The target is the protein component of ribonuclease P, the enzyme that trims the 5′ end of precursor tRNA, from an Actinomycetota bacterium.

Target sequence: MDVKILVFKGKQEIKFETLKKSSDFIKLNKEGKFIECGNFKLIILKSNQDIGRLRLGYIISKKIGKAVARNRIKRLIKEVFRNLEKENTVSYDILFIAKKSICNLSYPDLKNQITKSVQPILH

The site spans a helix, several strands and nearby loops, and faces a 70-residue helical minibinder.

Starting binder: GMSKKEARKLIEETMKMLEKRFKNKSYYSYDEVLKKLRDEYDIDTSKENFSPETVAKIIAALSVIYSDAQ

In silico complex, binder last:
């Protein structure tokens, strides 16, 4: 399983990826909103940060496929989230949980599903 | 890092919280959770101390284990 936090400020990637590991996930589990999205699940929490940013974690279990397939999914979700528009005054922590069915999606379909599920929340 | 004893306390506290939140009828023992973490999530739980990254992976994976148990 691969779990990593990437920090995006607007559309720029900022490297604050490991400093809030267990406490961040504890807070997500306790206070985050769980959203069922069909081919994936999301846990989303607004952050009390002074600077608007989006932090992304992801869970891609070995059940989904071999390392090559899992690495492809990681690259795709990072690229989609990097390019999402959001208000710069609100910060979010997002945990992306892939389901096995995600392997059946093309990049355009995955991008569309993530955008439709997440973009309204980030505004 | 965190000792195995300290990690167990945190994991069990998180398990209890998630059981309440999801109102699961499925009960997992600590040992069953460790087995799932090893077998399904490729997390090494055999060490005396867990790195901060390993603890974070465990806590994140608990959300999946409990949300899927519905």
């Amino acid at each position: 399983m691969d779990v990593k936090i990437l920090v995006f400020k607007g559309k720029q990637e900022i490297k604050f990826e490991t400093l809030k590991k267990s406490s961040d996930f504890i807070k997500l589990n306790k206070e985050g909103k769980f959203i069922e999205c069909g081919n994936f699940k999301l846990i989303i929490l607004k952050s009390n940060q002074d600077i608007g940013r989006l932090r992304l974690g992801y869970i891609i279990s070995k059940k989904i496929g071999k390392a090559v397939a899992r690495n492809r999914i990681k690259r795709l979700i990072k690229e989609v989230f990097r390019n999402l528009e959001k208000e710069n005054t609100v910060s979010y922590d997002i945990l992306f949980i892939a389901k096995k069915s995600i392997c059946n999606l093309s990049y355009p379909d995955l991008k569309n599903q993530i955008t439709k599920s997440v973009q309204p929340i980030l505004h | 890092g965190m000792s195995k004893k300290e990690a167990r306390k945190l994991i069990e506290e998180t398990m209890k919280m998630l059981e309440k939140r999801f109102k699961n009828k499925s009960y997992y023992s600590y040992d069953e959770v460790l087995k799932k973490l090893r077998d399904e999530y490729d997390i090494d739980t055999s060490k005396e101390n867990f790195s901060p990254e390993t603890v974070a992976k465990i806590i994140a994976a608990l959300s999946v284990i409990y949300s899927d148990a519905q």

The target's helix presents Ser22, Phe25, Ile26, Asn29 and Lys30, and its strands present Phe34, Lys41, Ile43, Leu95 and Ile97. The stretch from Ile59 to Lys63 also contributes. All structures here are predicted, and every binding outcome is computed from them rather than measured. Each round mutates the incumbent, the best design so far.

Problem 1. Binder Lys57, in helix 3, rests against target Met1. Is K57A a favourable change for binding?

Solution. No, it is predicted to be unfavourable and is dropped. Alanine only grazes target Met1 and Val3, and binder Tyr41 loses contact with target Ser61. The position probably benefits from a longer side chain.

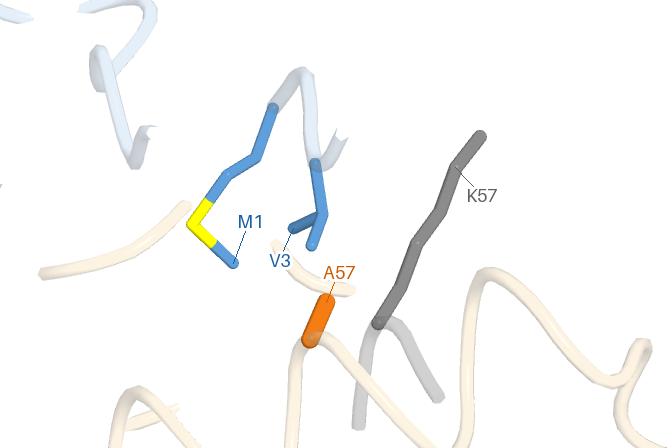
K57A beside target Met1 and Val3, with the old side chain gray, the new one orange and target residues blue. Throughout, dashed lines are the polar contacts of just the one model drawn; the discussion ignores those that don't recur across predictions.

Problem 2. Binder Ser67, in helix 3, touches target Phe34 and hydrogen-bonds to target Lys41 through both backbone and side chain. Assess whether S67M is likely to gain or lose affinity.

Solution. Likely neither: predicted affinity holds, and the incumbent stays. Methionine lies against target Phe34 and Lys41 without the hydrogen bonds, while binder Ser63 loses its contact with Phe34. The new packing may roughly offset those losses.

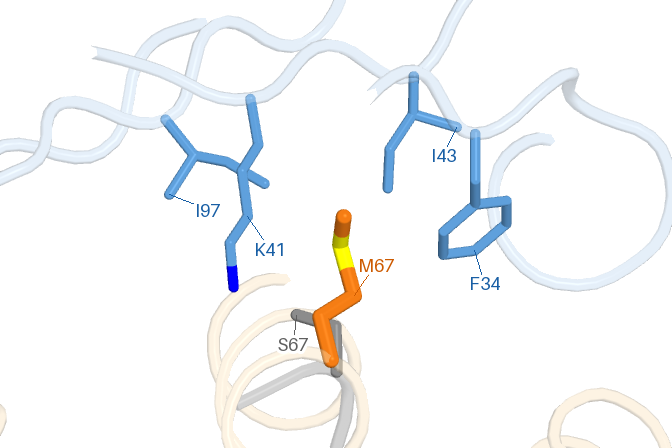
S67M with target Phe34, Lys41, Ile43 and Ile97.

Problem 3. Binder Phe22, in helix 1, sits against target Phe34. Where does F22L stand relative to the incumbent?

Solution. Ahead in predicted binding, so F22L is carried forward. Leucine still meets target Phe34. Binder Ser67 gains packing against target Lys41, and binder Ser63 loses its Phe34 contact. A smaller hydrophobic side chain may fit more comfortably beside the target's ring.

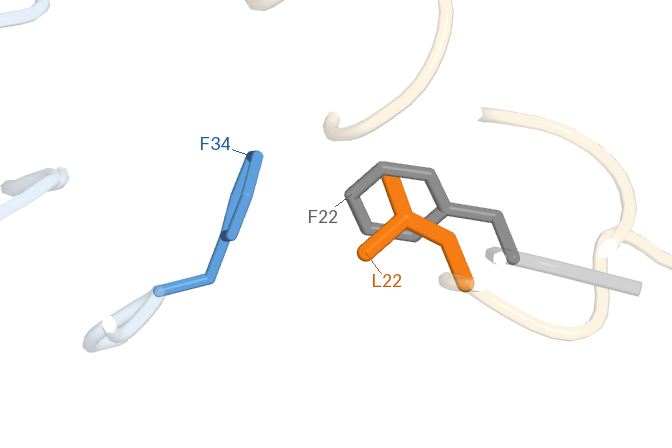
F22L beside target Phe34.

Problem 4. In the incumbent, Ser63 of helix 3 hydrogen-bonds to target Asn29. How would S63L change engagement with the target?

Solution. It greatly weakens predicted engagement and is discarded. The variant cannot be placed reliably on the target, so its contacts are unknown. Leucine lacks the hydroxyl and may simply be too large for the space.

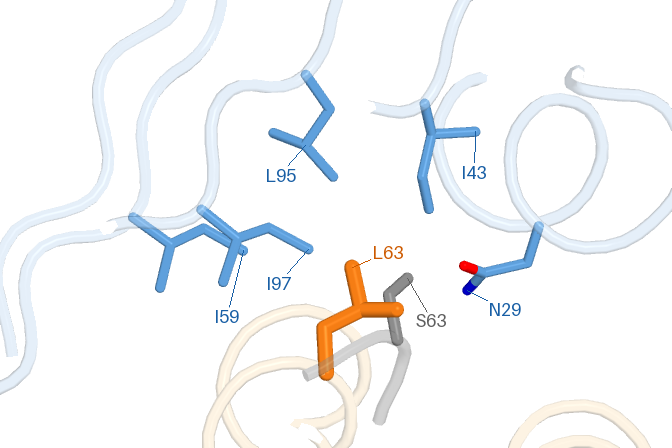
S63L with target Asn29, Ile43, Ile59, Leu95 and Ile97.

Problem 5. Binder Ser63 hydrogen-bonds to target Asn29, while binder Ser67 touches target Phe34 and Lys41 and hydrogen-bonds to the latter. What is the verdict on S63A/S67A?

Solution. Favourable: binding is predicted to strengthen, and both mutations join the incumbent. Ala63 lightly brushes target Asn29, Ile43, Leu95 and Ile97, and Ala67 keeps only the backbone bond to Lys41. Target Ile59 now meets binder Lys57 and Ala61 in place of Ala60 and Val64. Binder Tyr41 gains target Ile60, while binder Asp68 loses its salt bridge to target Lys41. Small nonpolar groups plausibly suit these largely hydrophobic strands, though neither mutation can be credited alone.

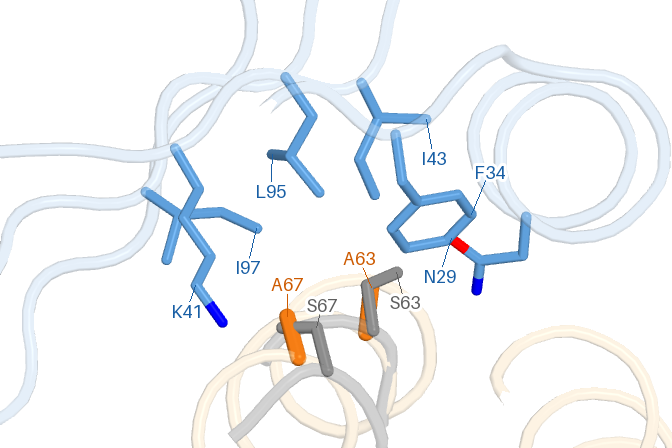
S63A/S67A with target Asn29, Phe34, Lys41, Ile43, Leu95 and Ile97.

Problem 6. Binder Pro52, in helix 3, has no lasting contact with the target. Claim: P52D binds better than the incumbent. Agree or disagree?

Solution. Agree, it is predicted to bind better, and P52D is kept. Aspartate hydrogen-bonds to both the backbone and side chain of target Ser22, although binder Ala56 loses target Lys21. The carboxylate probably anchors this end of the helix in a way proline cannot.

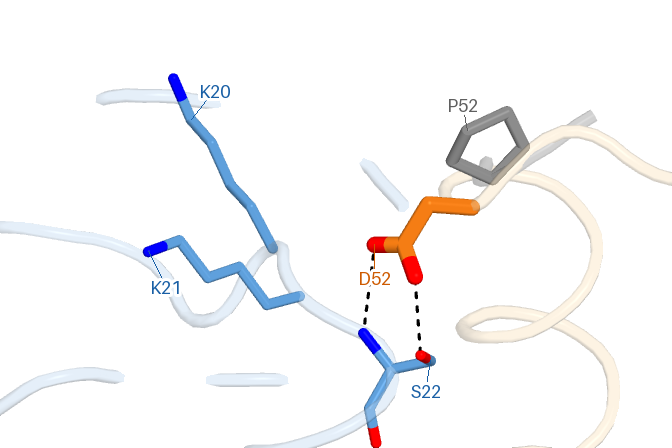
P52D with target Lys20, Lys21 and Ser22.

Problem 7. Binder Leu22 contacts target Phe34, and the binder's terminal Gln70 hydrogen-bonds to target Lys41. Could you say whether L22D/Q70E is favourable?

Solution. It is strongly unfavourable in the prediction, and the incumbent stands. Neither new residue holds a target contact, and binder Arg21 stops packing against target Lys30. Losing the hydrophobic partner of Phe34 is a plausible cost, and glutamate forms no compensating salt bridge, but the two effects cannot be separated.

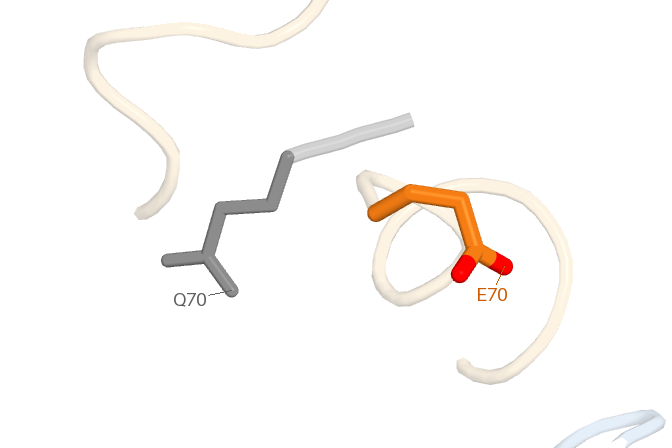
Q70E, with the old binder laid onto the new pose and no target residue near enough to draw.

Problem 8. Binder Leu18, in helix 1, leans on target Asn29. Is L18E likely to gain or lose affinity?

Solution. It is expected to lose a great deal and is rejected. Glutamate forms a salt bridge with target Lys41, but the pose shifts. Binder Arg21 loses its packing with target Lys30 and its bond to Gly32, and binder Leu22 leaves target Phe34. The new charge pair seems to come at the expense of the seating of helix 1.

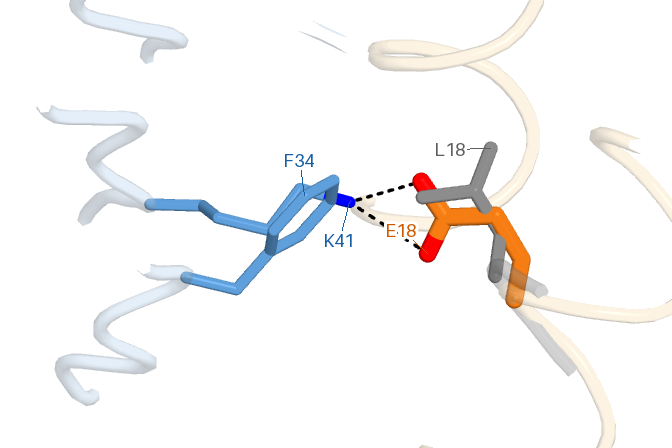
L18E with target Phe34 and Lys41, the old binder laid onto the new pose.

Problem 9. Binder Lys57 now lies against target Ile59. Where does K57R stand against the incumbent?

Solution. Level in predicted binding, so lysine stays. Arginine keeps the contact with target Ile59, while binder Leu18 loses target Asn29. Together with K57A, this suggests that either long, positively charged side chain serves here.

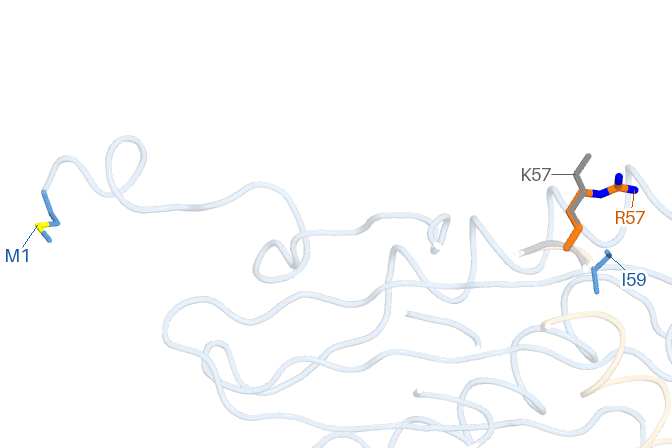
K57R with target Met1 and Ile59.

Problem 10. Binder Ala60, in helix 3, touches target Phe25. What would A60V do to engagement?

Solution. It sharply weakens modelled engagement, so alanine remains. Valine reaches target Ile59 and Leu95 as well as Phe25. However, target Lys62 loses its backbone bond to binder Glu40 and its packing with binder Asp42, and binder Lys57 parts from Ile59. The extra bulk probably wedges neighbouring surfaces apart.

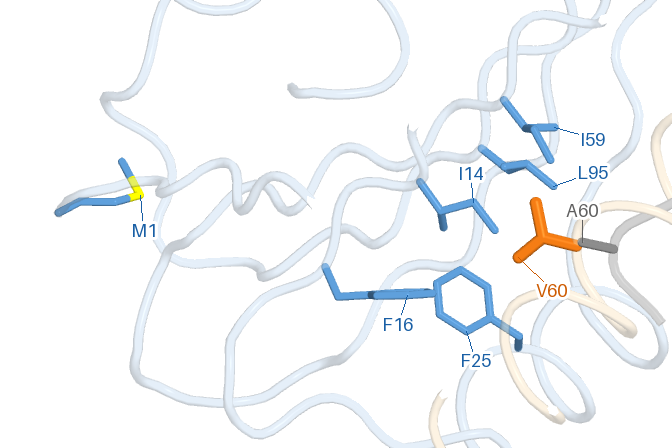
A60V with target residues including Phe25, Ile59 and Leu95.

Problem 11. Binder Ala56, in helix 3, nestles against target Ser22 and Phe25. What is the binding verdict on A56R?

Solution. Unfavourable: predicted binding is much weaker, and the mutation is dropped. Arginine keeps both contacts and adds target Lys20 and Lys21, while binder Leu18 loses target Asn29. A bulky positive group beside these lysines likely costs more than the added packing returns.

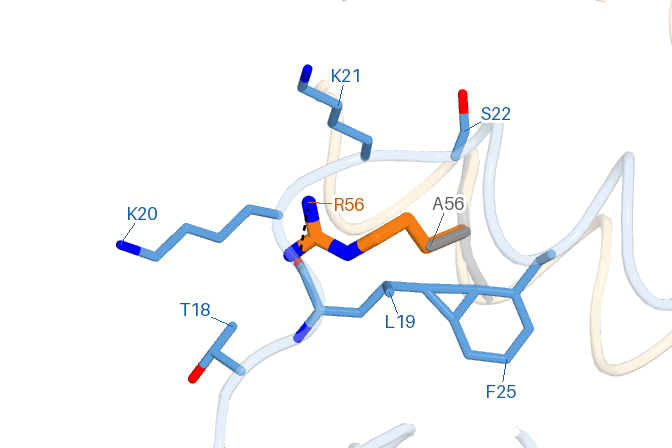
A56R with target residues including Lys20, Lys21, Ser22 and Phe25.

Problem 12. Binder Arg21, in helix 1, hydrogen-bonds to the target backbone at Asn29, Lys30 and Gly32, and lies against Lys30 and Phe34. Claim: R21D improves on the incumbent. Agree or disagree?

Solution. Disagree; it is predicted to bind far worse, and arginine stays. No dependable bound arrangement emerges. Arginine can donate hydrogen bonds to the carbonyls at the end of the target's helix, whereas the short, negative aspartate cannot and would probably be repelled.

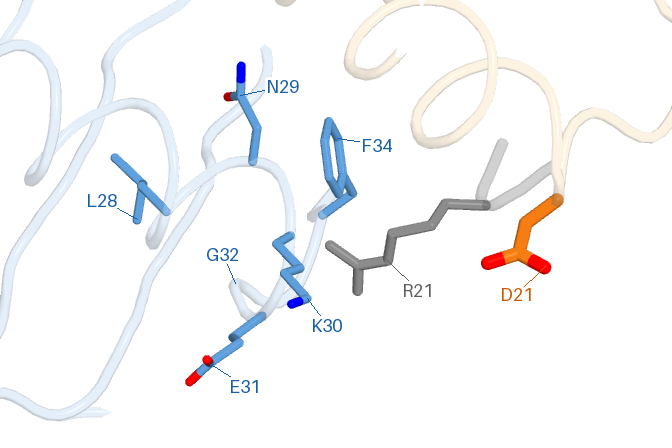
R21D laid onto the earlier design's pose, with target Leu28 through Gly32 and Phe34.

Problem 13. In binder helix 1, Met17 contacts target Asn29 and Lys30, and Arg21 grips the nearby target backbone. Is M17E/R21N a favourable change?

Solution. No, it is computed to be highly unfavourable and is not kept. Glu17 retains only target Lys30, and Asn21 merely skims Asn29 and Lys30. Farther away, binder Glu40 loses its backbone bond to target Lys62, and binder Tyr41 and Lys57 lose target Ile59. Removing arginine is a likely cause, given R21D, but M17E may contribute.

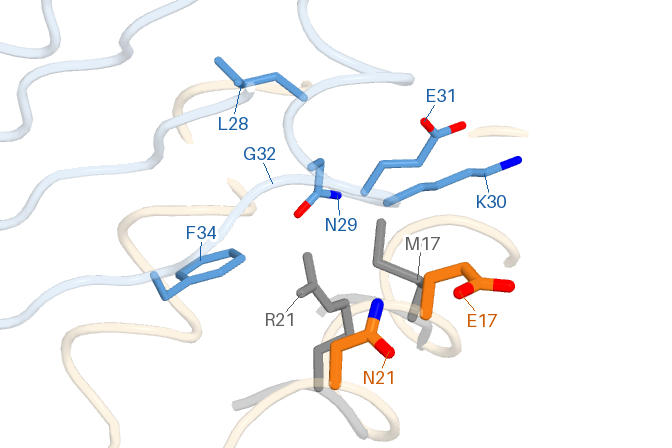
M17E/R21N with target Leu28 through Gly32 and Phe34.

Problem 14. In binder helix 3, Glu53 makes no persistent target contact, and Ala56 meets target Ser22 and Phe25. Assess whether E53R/A56K gains or loses affinity.

Solution. It is predicted to lose affinity, leaving the incumbent unchanged. Arg53 finds no stable partner. Lys56 touches target Lys20, Lys21, Ser22 and Phe25 and hydrogen-bonds to the Lys20 backbone. As with A56R, bulk and positive charge near target lysines may be responsible, although the charge reversal at binder position 53 could also matter.

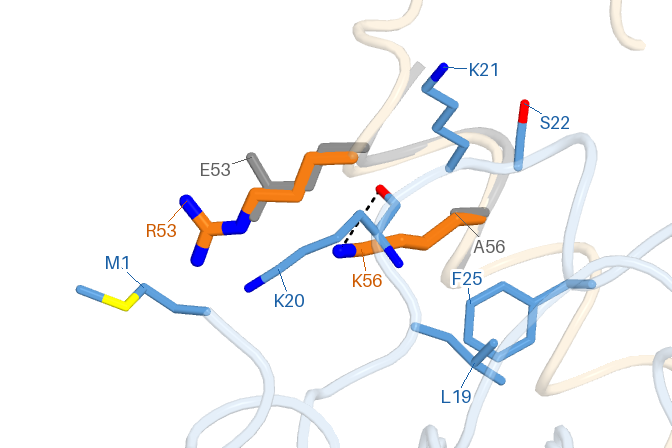
E53R/A56K with target residues including Lys20, Lys21, Ser22 and Phe25.

Problem 15. Binder Glu40, in helix 2, shares a backbone hydrogen bond with target Lys62, and both touches and forms a salt bridge with target Lys63. Where does E40D stand relative to the incumbent?

Solution. About level in computed binding, so glutamate is retained. Aspartate makes the same contacts, which suggests that either length of acidic side chain is sufficient.

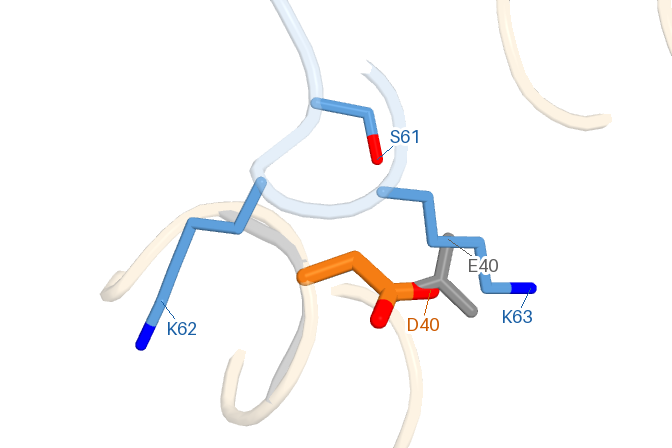
E40D with target Ser61, Lys62 and Lys63.

Problem 16. Binder Leu18 rests on target Asn29. How would L18Y alter engagement?

Solution. It greatly weakens predicted engagement and is set aside. Tyrosine hydrogen-bonds to target Asn29 and contacts both Asn29 and Phe34. Yet binder Arg21 loses its packing with target Lys30, and binder Gln70 its bond to target Lys41. The ring may crowd its neighbours, but the contacts alone do not explain so large a drop.

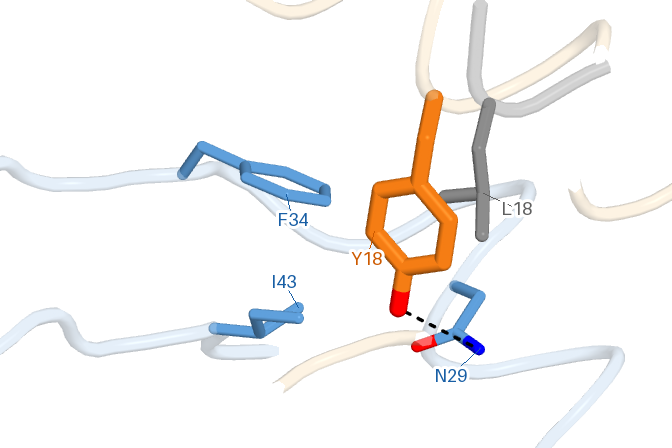
L18Y with target Asn29, Phe34 and Ile43.

Problem 17. Binder Leu18 contacts target Asn29, and binder Ala63 just brushes target Asn29, Ile43, Leu95 and Ile97. Claim: L18M/A63V is a better binder than the incumbent. Agree or disagree?

Solution. Disagree; predicted binding is far worse, and neither mutation is kept. Met18 meets target Phe34 in place of Asn29, and Val63 presses on Asn29 and Leu95. The hydrogen bonds from the binder's Ile59 backbone to target Asn29 and from binder Gln70 to target Lys41 disappear. Crowding at position 63 would agree with S63L, but other replacements of Leu18 also fare badly, so either mutation could be responsible.

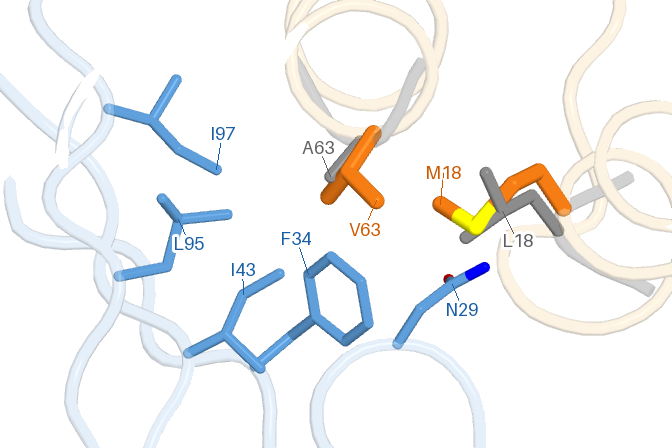
L18M/A63V with target Asn29, Phe34, Ile43, Leu95 and Ile97.

The best design overall carries F22L/P52D/S63A/S67A. It is predicted to bind far better than the starting binder, with a confidently modelled interface.

Final binder: GMSKKEARKLIEETMKMLEKRLKNKSYYSYDEVLKKLRDEYDIDTSKENFSDETVAKIIAALAVIYADAQ

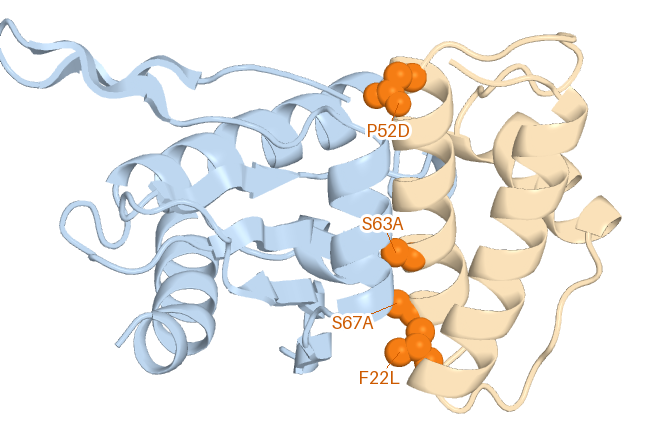
The whole final complex, with the target pale blue, the binder pale orange and side chains that differ from the start as orange spheres.

On binder helix 1, the predictions favour arginine at 21 to bond with the target backbone at Asn29, Lys30 and Gly32, flanked by leucines at 18 and 22 against target Asn29 and Phe34. On helix 2, either acidic residue at 40 pairs with target Lys63. Binder Tyr41 and Asp42 contact the adjoining target stretch, though neither is tested by mutation.

On helix 3, they favour aspartate at 52 for target Ser22, lysine or arginine at 57, and alanines at 56 and 60 against target Phe25. Alanines at 63 and 67 are favoured as a pair. The changes to avoid are extra bulk at binder positions 60 and 63, large positive residues at 56, and replacement of Leu18 or Arg21, with acids at 22 and 70 also disfavoured together. In these models, a side chain that adds contacts of its own often fares worse when existing contacts elsewhere give way.